Substitutions in a minibinder designed against bacterial methylmalonyl-CoA mutase

Target sequence, possibly a single domain of the enzyme: MVKVLISKPGLDGHDRGAKVVARAFEEAGAEVIYTGLQATPDEIADIAAKEKVDVVGVSLLSGAHNTLMPKVIDKVKAKEGMEDTVFILGGIIPQQDIPGLMEKGVSGVFGPGTPLEEVTEFTFEQVAMAKAEKMAEQAMSDMANKASNI

Starting binder sequence, 88 residues: EDIESEDIEIAIEALRILKEILRALRRLRRDGSLSFSARAFIRYRTRNVTRFFRRLKEQIRGIRGFEGDEEIERELRQLDRLTEIVLQ

Predicted complex (target, then binder):
Amino acid sequence: MVKVLISKPGLDGHDRGAKVVARAFEEAGAEVIYTGLQATPDEIADIAAKEKVDVVGVSLLSGAHNTLMPKVIDKVKAKEGMEDTVFILGGIIPQQDIPGLMEKGVSGVFGPGTPLEEVTEFTFEQVAMAKAEKMAEQAMSDMANKASNI
Amino acid sequence: EDIESEDIEIAIEALRILKEILRALRRLRRDGSLSFSARAFIRYRTRNVTRFFRRLKEQIRGIRGFEGDEEIERELRQLDRLTEIVLQ
Repeated sequence: MVKVLISKPGLDGHDRGAKVVARAFEEAGAEVIYTGLQATPDEIADIAAKEKVDVVGVSLLSGAHNTLMPKVIDKVKAKEGMEDTVFILGGIIPQQDIPGLMEKGVSGVFGPGTPLEEVTEFTFEQVAMAKAEKMAEQAMSDMANKASNI
Repeated sequence: EDIESEDIEIAIEALRILKEILRALRRLRRDGSLSFSARAFIRYRTRNVTRFFRRLKEQIRGIRGFEGDEEIERELRQLDRLTEIVLQ
């Protein structure tokens, strides 16, 4: 079962869109943890690690994505066992910013007009692929260790 | 020196996992209803997975006894073809 943390950090007091996305994930069969408004990157990372989530989804005001999302990613990935967490970002994100977000570890960006089914289905595919990649990386590491014993 | 059947099975499992990932990425690329940003992320992940496959292939080729195994060679050929398809 996919476990999804949904968060709306920053100073915006409006969380209706984040709640709608959280509901969509629940209806699609995920376990959802909603952090509420104005969680800090440290708080998001602590909760994500405590709950061992597969996904951290962040809903942000335009402009905050270049500063807050990388902080969230770095802090979550610094937690033990969280290296393969999938990160998704909701908000109005200029296309020119997407390559930088990809390089920082974002796995998906969704604007206000994105169908909820696309958000959930794409995210589940990313989780399945991340878990599969972890298994393949472990196998590769196992083979490297045996080669070094020769 | 001696290649255990478990070592061969580990390599085959890794190759099959990558094949399923590339098949999933191919299905997503064919989905004409996906948003521009979703397509961009799929392309980015496809490049990363194919780089990972190339590293895995080089590792397998460096282990004596793997390069002649029929099932490993079959999986490598299938992944090579799939990689060509997804990078078009």

The site ran along the target's C-terminal helix, from Glu118 toward the end of the chain, and included a neighbouring patch formed by Ile98, Met102 and the stretch from Val106 to Val109. Two binder helices and their adjoining loops lay against it. Below, residues numbered up to 88 belong to the binder and higher numbers to the target. All structures and outcomes reflect a prediction model's reading of the interface rather than laboratory measurements. Each variant was made from, and compared with, the best design so far.

The first variant, p.Ile42Val/p.Arg45Leu/p.Phe52Tyr, was predicted to be severely damaging. All three positions lay in the binder's second helix. Ile42 had rested on target Phe122, Arg45 had engaged Gln126, Met129 and Glu133, and Phe52 had covered Ala136, Glu137 and Met140. The variant could not be placed reliably on the target, and this result alone did not single out a cause.

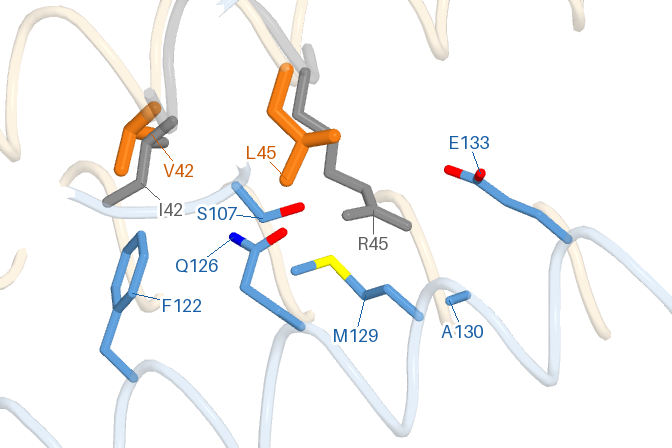
Substitutions p.Arg45Leu and p.Ile42Val laid onto the earlier pose near target Phe122, Gln126, Met129 and Glu133, with old side chains gray, new ones orange and target residues blue. Each close-up shows one of several predicted models, with close polar atoms joined by dashes; the discussion ignores those that don't recur across predictions.

On its own, p.Arg45Leu was also predicted to be severely damaging, again leaving no dependable pose. Arginine had hydrogen-bonded to target Gln126, lain against Met129 and formed a salt bridge with Glu133. Leucine offers hydrophobic surface but neither polar interaction, suggesting that these helped anchor the binder. This substitution could by itself account for the preceding result.

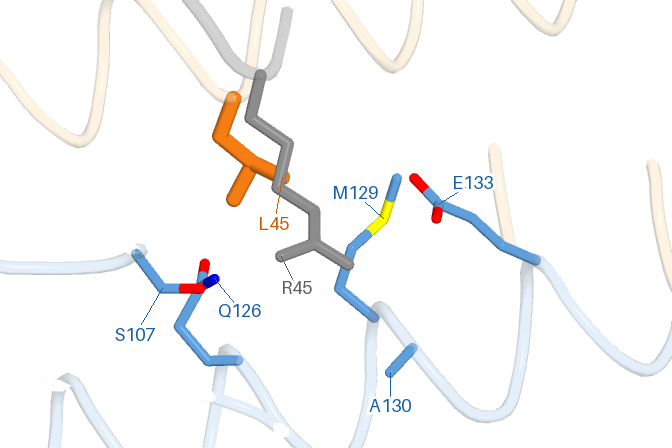
Substitution p.Arg45Leu with target Gln126, Met129 and Glu133.

The prediction for p.Phe41Trp was damaging. In the second helix, Phe41 had nestled among target Ile98, Met102 and Val106 through Val109. Tryptophan reached Phe122 and hydrogen-bonded to the Ser107 backbone, but gave up Ile98, Gly108 and Val109. The larger ring apparently fitted this pocket less well, and the new bond did not compensate.

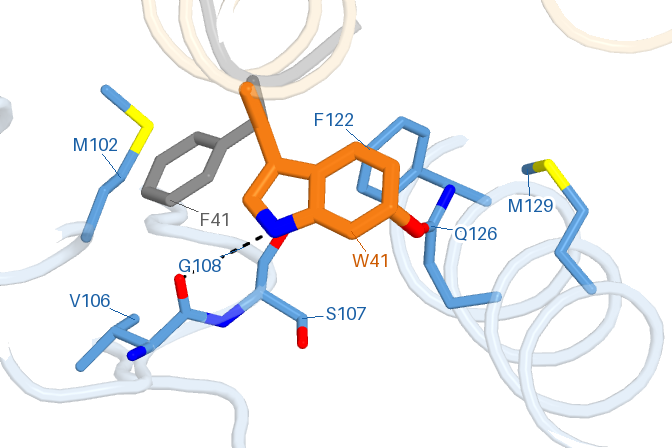
Substitution p.Phe41Trp with target Met102, Val106, Ser107, Gly108 and Phe122.

In the first helix, p.Ile17Val was predicted to be damaging. Isoleucine had spanned target Ala132, Met135 and Ala136, whereas valine, one carbon smaller, retained only Ala132. Alanines leave a low surface on a helix, which probably needed the longer side chain to cover it.

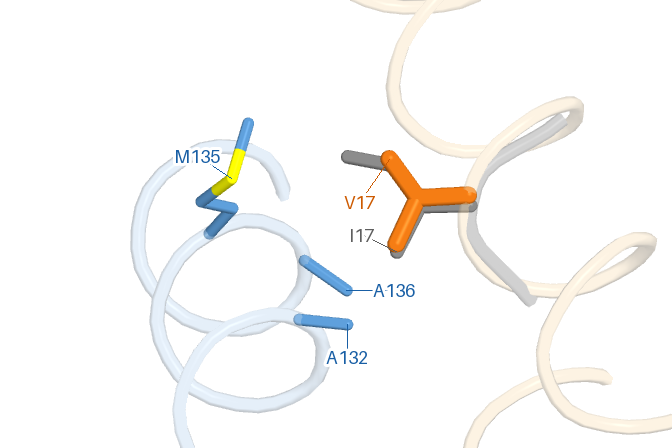
Substitution p.Ile17Val with target Ala132, Met135 and Ala136.

The combination p.Ile10Arg/p.Phe36Lys/p.Ile63Phe was predicted to be advantageous and became the best design so far. In the loop after the second helix, Phe63 extended the isoleucine's contact with target Met143 to Ala144 and Ala147. Arg10, in the first helix, lost the packing on Ala139 and lay near the like-charged Lys146. Lys36, in the second helix, abandoned Gln95 and found no stable partner. Binder Asp7 also gained contact with Met143, and Ala14 with Ala136 and Met140. Broader hydrophobic coverage was a plausible explanation, but no substitution was isolated.

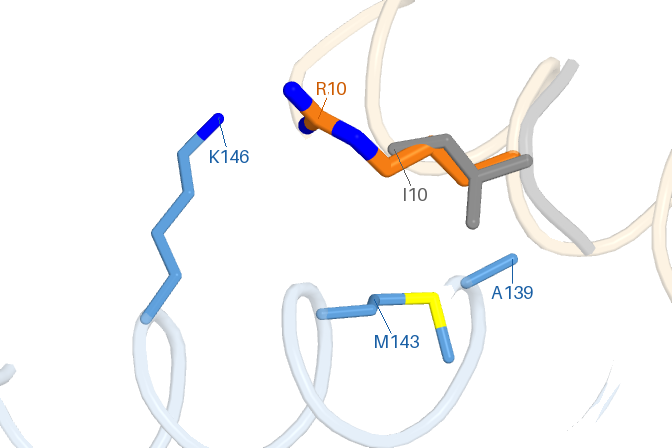
Substitution p.Ile10Arg with target Ala139, Met143 and Lys146.

Next, p.Ile21Gln was predicted to be damaging. Ile21, in the first helix, had packed against target Met129, Ala132 and Glu133. Glutamine kept Ala132 and hydrogen-bonded to the Met129 backbone, but lost the other packing. A polar amide seemed a poor exchange for hydrophobic bulk here.

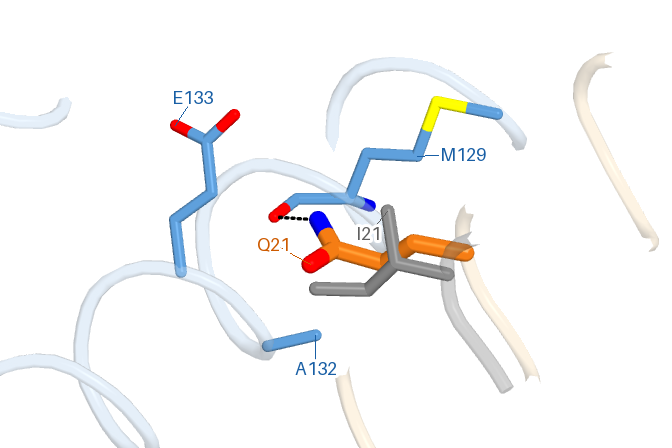
Substitution p.Ile21Gln with target Met129, Ala132 and Glu133.

A damaging effect was predicted for p.Glu6Ala/p.Ala11Val/p.Arg55Trp. Ala6 lost the glutamate's marginal contact with target Lys146, Val11 only grazed Ala139, Met140 and Met143, and Trp55 settled on Glu137, which arginine had merely brushed. The binder shifted, drawing Ile17 off Met135 and Ala136 and bringing Asp7 near the like-charged Asp142. The displacement may have been the cost, although its cause was not isolated.

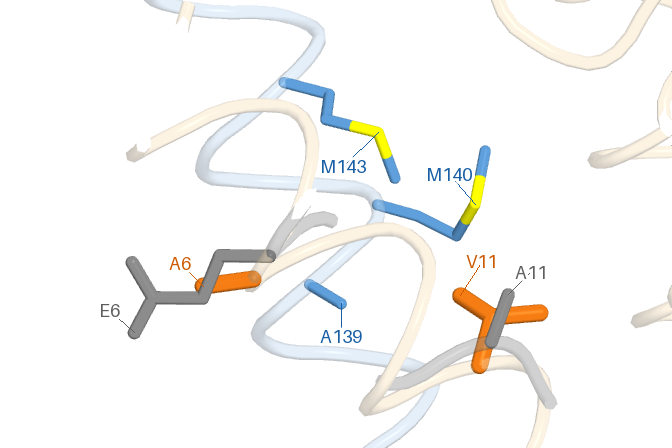
Substitutions p.Ala11Val and p.Glu6Ala near target Ala139, Met140 and Met143, with the old binder laid onto the new pose.

The variant p.Glu6Asn/p.Ala14Phe/p.Ser37Glu was predicted to be severely damaging and yielded no trustworthy pose. Glu6 had been peripheral, but Ala14, in the first helix, had sat against target Ala136 and Met140, and Ser37, in the second, had hydrogen-bonded to the Val109 backbone. Crowding by phenylalanine and loss of the serine's bond were both possible explanations.

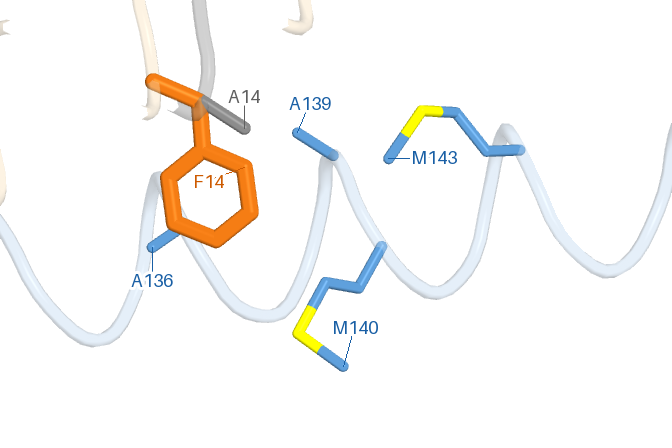
Substitution p.Ala14Phe with target Ala136, Ala139, Met140 and Met143.

For p.Gln59Asp, the predicted effect was severely damaging. Gln59, in the second helix, had packed on target Met140, which the shorter aspartate scarcely reached. A new salt bridge between binder Glu4 and target Lys146 did not offset the change. A carboxylate beside a methionine-rich surface may have been unfavorable, although the contacts did not fully explain so large a loss.

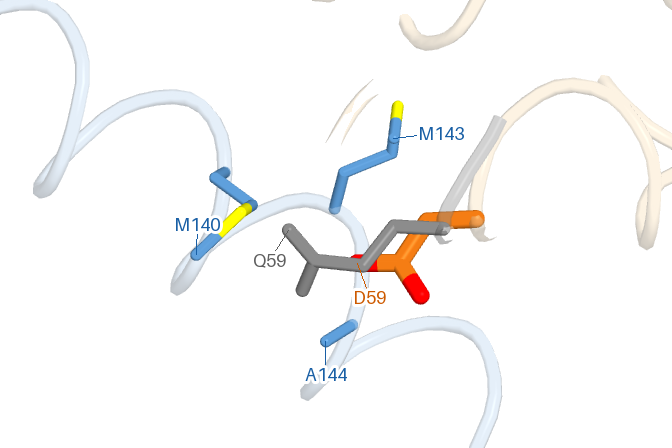
Substitution p.Gln59Asp with target Met140, Met143 and Ala144.

Tested alone, p.Phe52Tyr was predicted to be tolerated, with essentially no change, and was not carried forward. Tyrosine kept the packing on target Glu137 and added a hydrogen bond to it, while both this residue and binder Ala14 lost contact with Ala136. Gain and loss appeared to cancel.

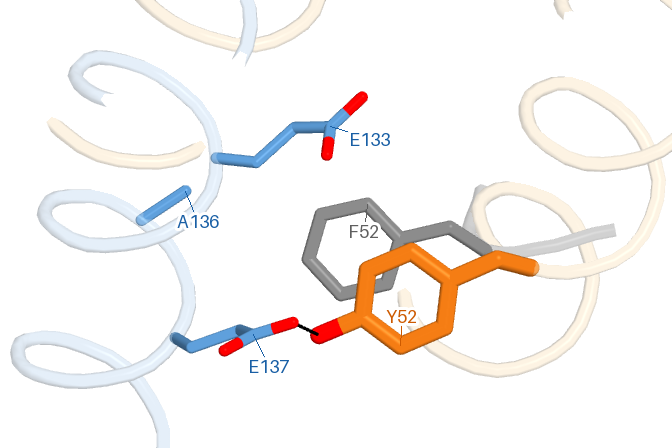
Substitution p.Phe52Tyr with target Glu133, Ala136 and Glu137.

The single substitution p.Ala14Lys was predicted to be severely damaging. Alanine had fitted closely against target Ala136 and Met140, and with lysine no reliable pose emerged. Together with the earlier phenylalanine-containing variant, this suggested little room for a large side chain, with burial of a charge a possible further penalty.

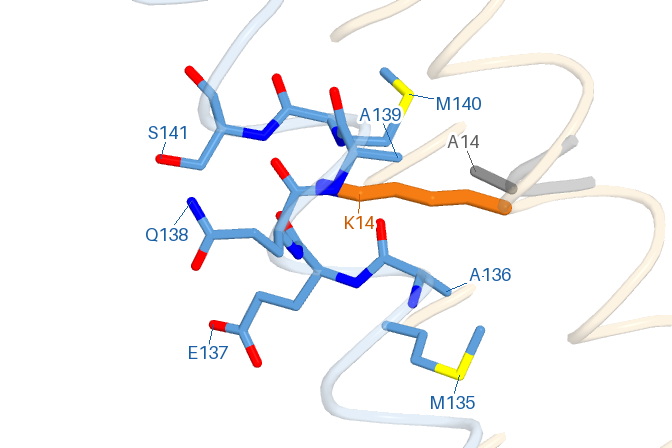
Substitution p.Ala14Lys laid onto the earlier pose near target Ala136, Ala139 and Met140.

In the second helix, p.Tyr44Phe was predicted to be advantageous and was carried forward. The ring stayed on target Met102 and additionally packed against Glu103. Elsewhere, binder Phe52 regained Met140, while Asp7 and Ala14 each lost a methionine contact. The tyrosine hydroxyl had shown no hydrogen bond to the target, so removing it may have let the ring seat more closely.

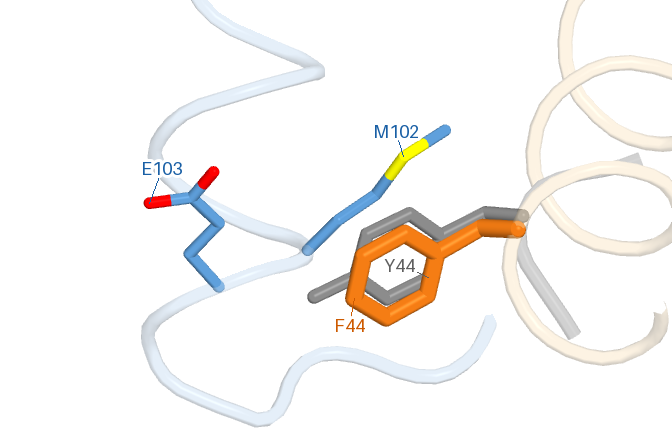
Substitution p.Tyr44Phe with target Met102 and Glu103.

The substitution p.Asp7Ala was predicted to be advantageous and joined the best design so far. Aspartate, early in the first helix, had by then only skimmed target Met143, whereas alanine packed on Lys146 and Ala147. Binder Ile3 and Glu6 also came against Lys146, and Glu4 against Ile150. A small, uncharged, helix-favoring residue probably let the helices approach, outweighing the loss of a salt bridge from Arg10 to Asp142 and a hydrogen bond from Gln59 to the Met140 backbone.

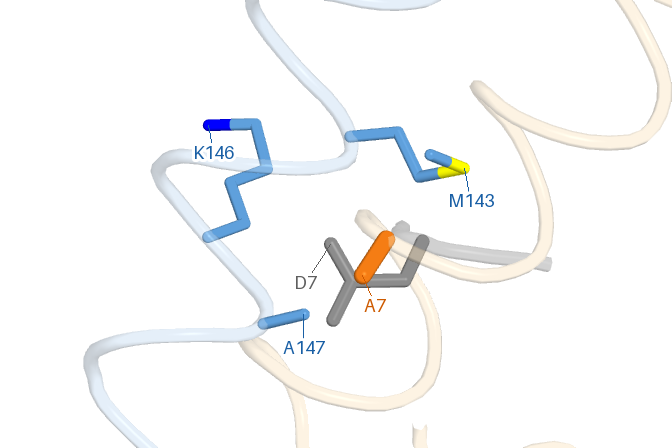
Substitution p.Asp7Ala with target Met143, Lys146 and Ala147.

At the pocket, p.Phe41Asn was predicted to be severely damaging. Asparagine retained target Met102, Ser107 and Phe122 and hydrogen-bonded to the Ser107 backbone, but lost Ile98, Val106, Gly108 and Val109. As with tryptophan, that bond accompanied poorer packing, implying that a well-fitted hydrophobic ring mattered more.

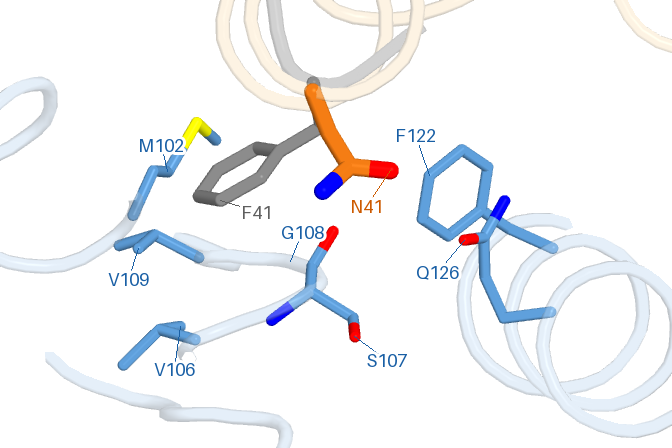
Substitution p.Phe41Asn with target Met102, Val106 through Val109, and Phe122.

One helical turn away, p.Ala38Met was predicted to be damaging. Methionine kept the alanine's contact with target Phe122 and added Phe110 and Glu118. However, binder Ser35 lost a hydrogen bond to Glu118 and Phe41 lost contact with Phe122, suggesting that the extra bulk disturbed its neighbours.

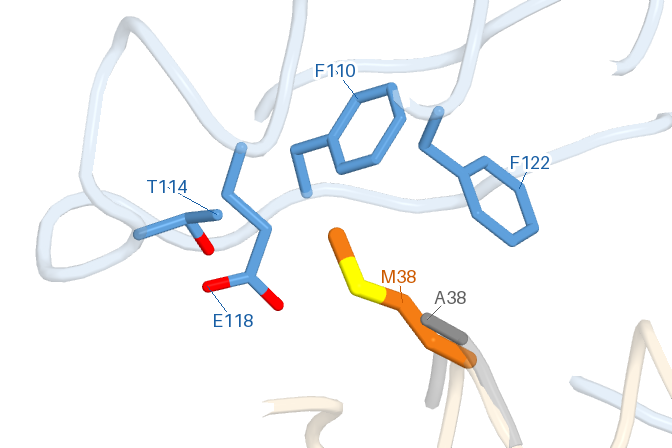
Substitution p.Ala38Met with target Phe110, Glu118 and Phe122.

The combination p.Ile21Gln/p.Ala24Ser/p.Leu28Arg, all in the first helix, was predicted to be severely damaging. Ser24 hydrogen-bonded to target Glu125 where alanine had made no lasting contact, and Arg28 replaced the leucine's packing on Glu125 with a salt bridge. Gln21 lay on Ala128 and Met129, losing Ala132 and Glu133. The binder moved, detaching Glu4 from Ile150 and Glu6 from Lys146. The glutamine had already been unfavorable alone, but the contributions of the other two substitutions remained unresolved.

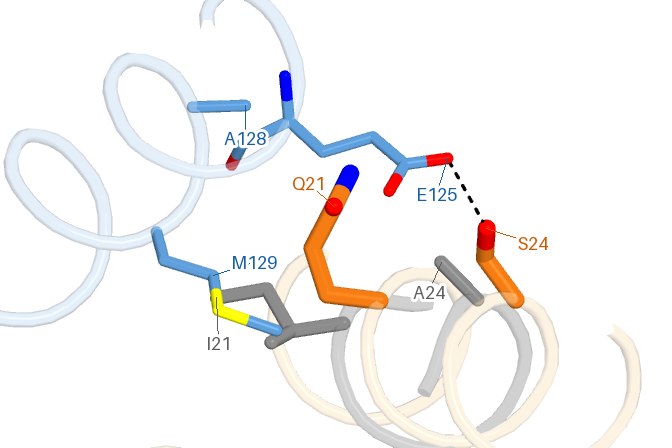
Substitutions p.Ile21Gln and p.Ala24Ser near target Glu125, Ala128 and Met129, with the old binder laid onto the new pose.

The best design overall carried p.Asp7Ala/p.Ile10Arg/p.Phe36Lys/p.Tyr44Phe/p.Ile63Phe. It was predicted to be strongly advantageous relative to the start, with a confidently modelled interface.

Final binder sequence: EDIESEAIERAIEALRILKEILRALRRLRRDGSLSKSARAFIRFRTRNVTRFFRRLKEQIRGFRGFEGDEEIERELRQLDRLTEIVLQ

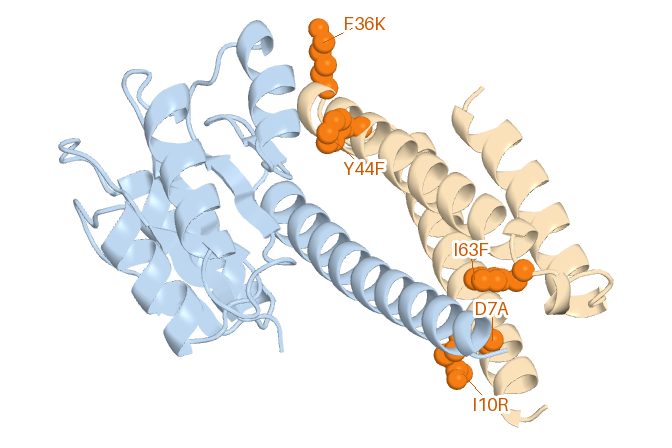
The final complex, with the target pale blue, the binder pale orange and side chains that differ from the start as orange spheres.

The predictions favored a binder with Phe41 filling the pocket between target Met102 and Val109, Phe44 beside Met102 and Glu103, and Arg45 reaching Gln126 and Glu133. Along the target's C-terminal helix, they favored isoleucines at binder positions 17 and 21, glutamine over aspartate at 59, and alanines at 7, 14 and 38, where the chains came close. Position 52 accepted phenylalanine or tyrosine, while Phe63 was supported only as part of a combination. They disfavored enlarging the closely packed alanines at 14 and 38, shortening Ile17, removing the polar head of Arg45, and trading fitted hydrophobic packing for a new hydrogen bond.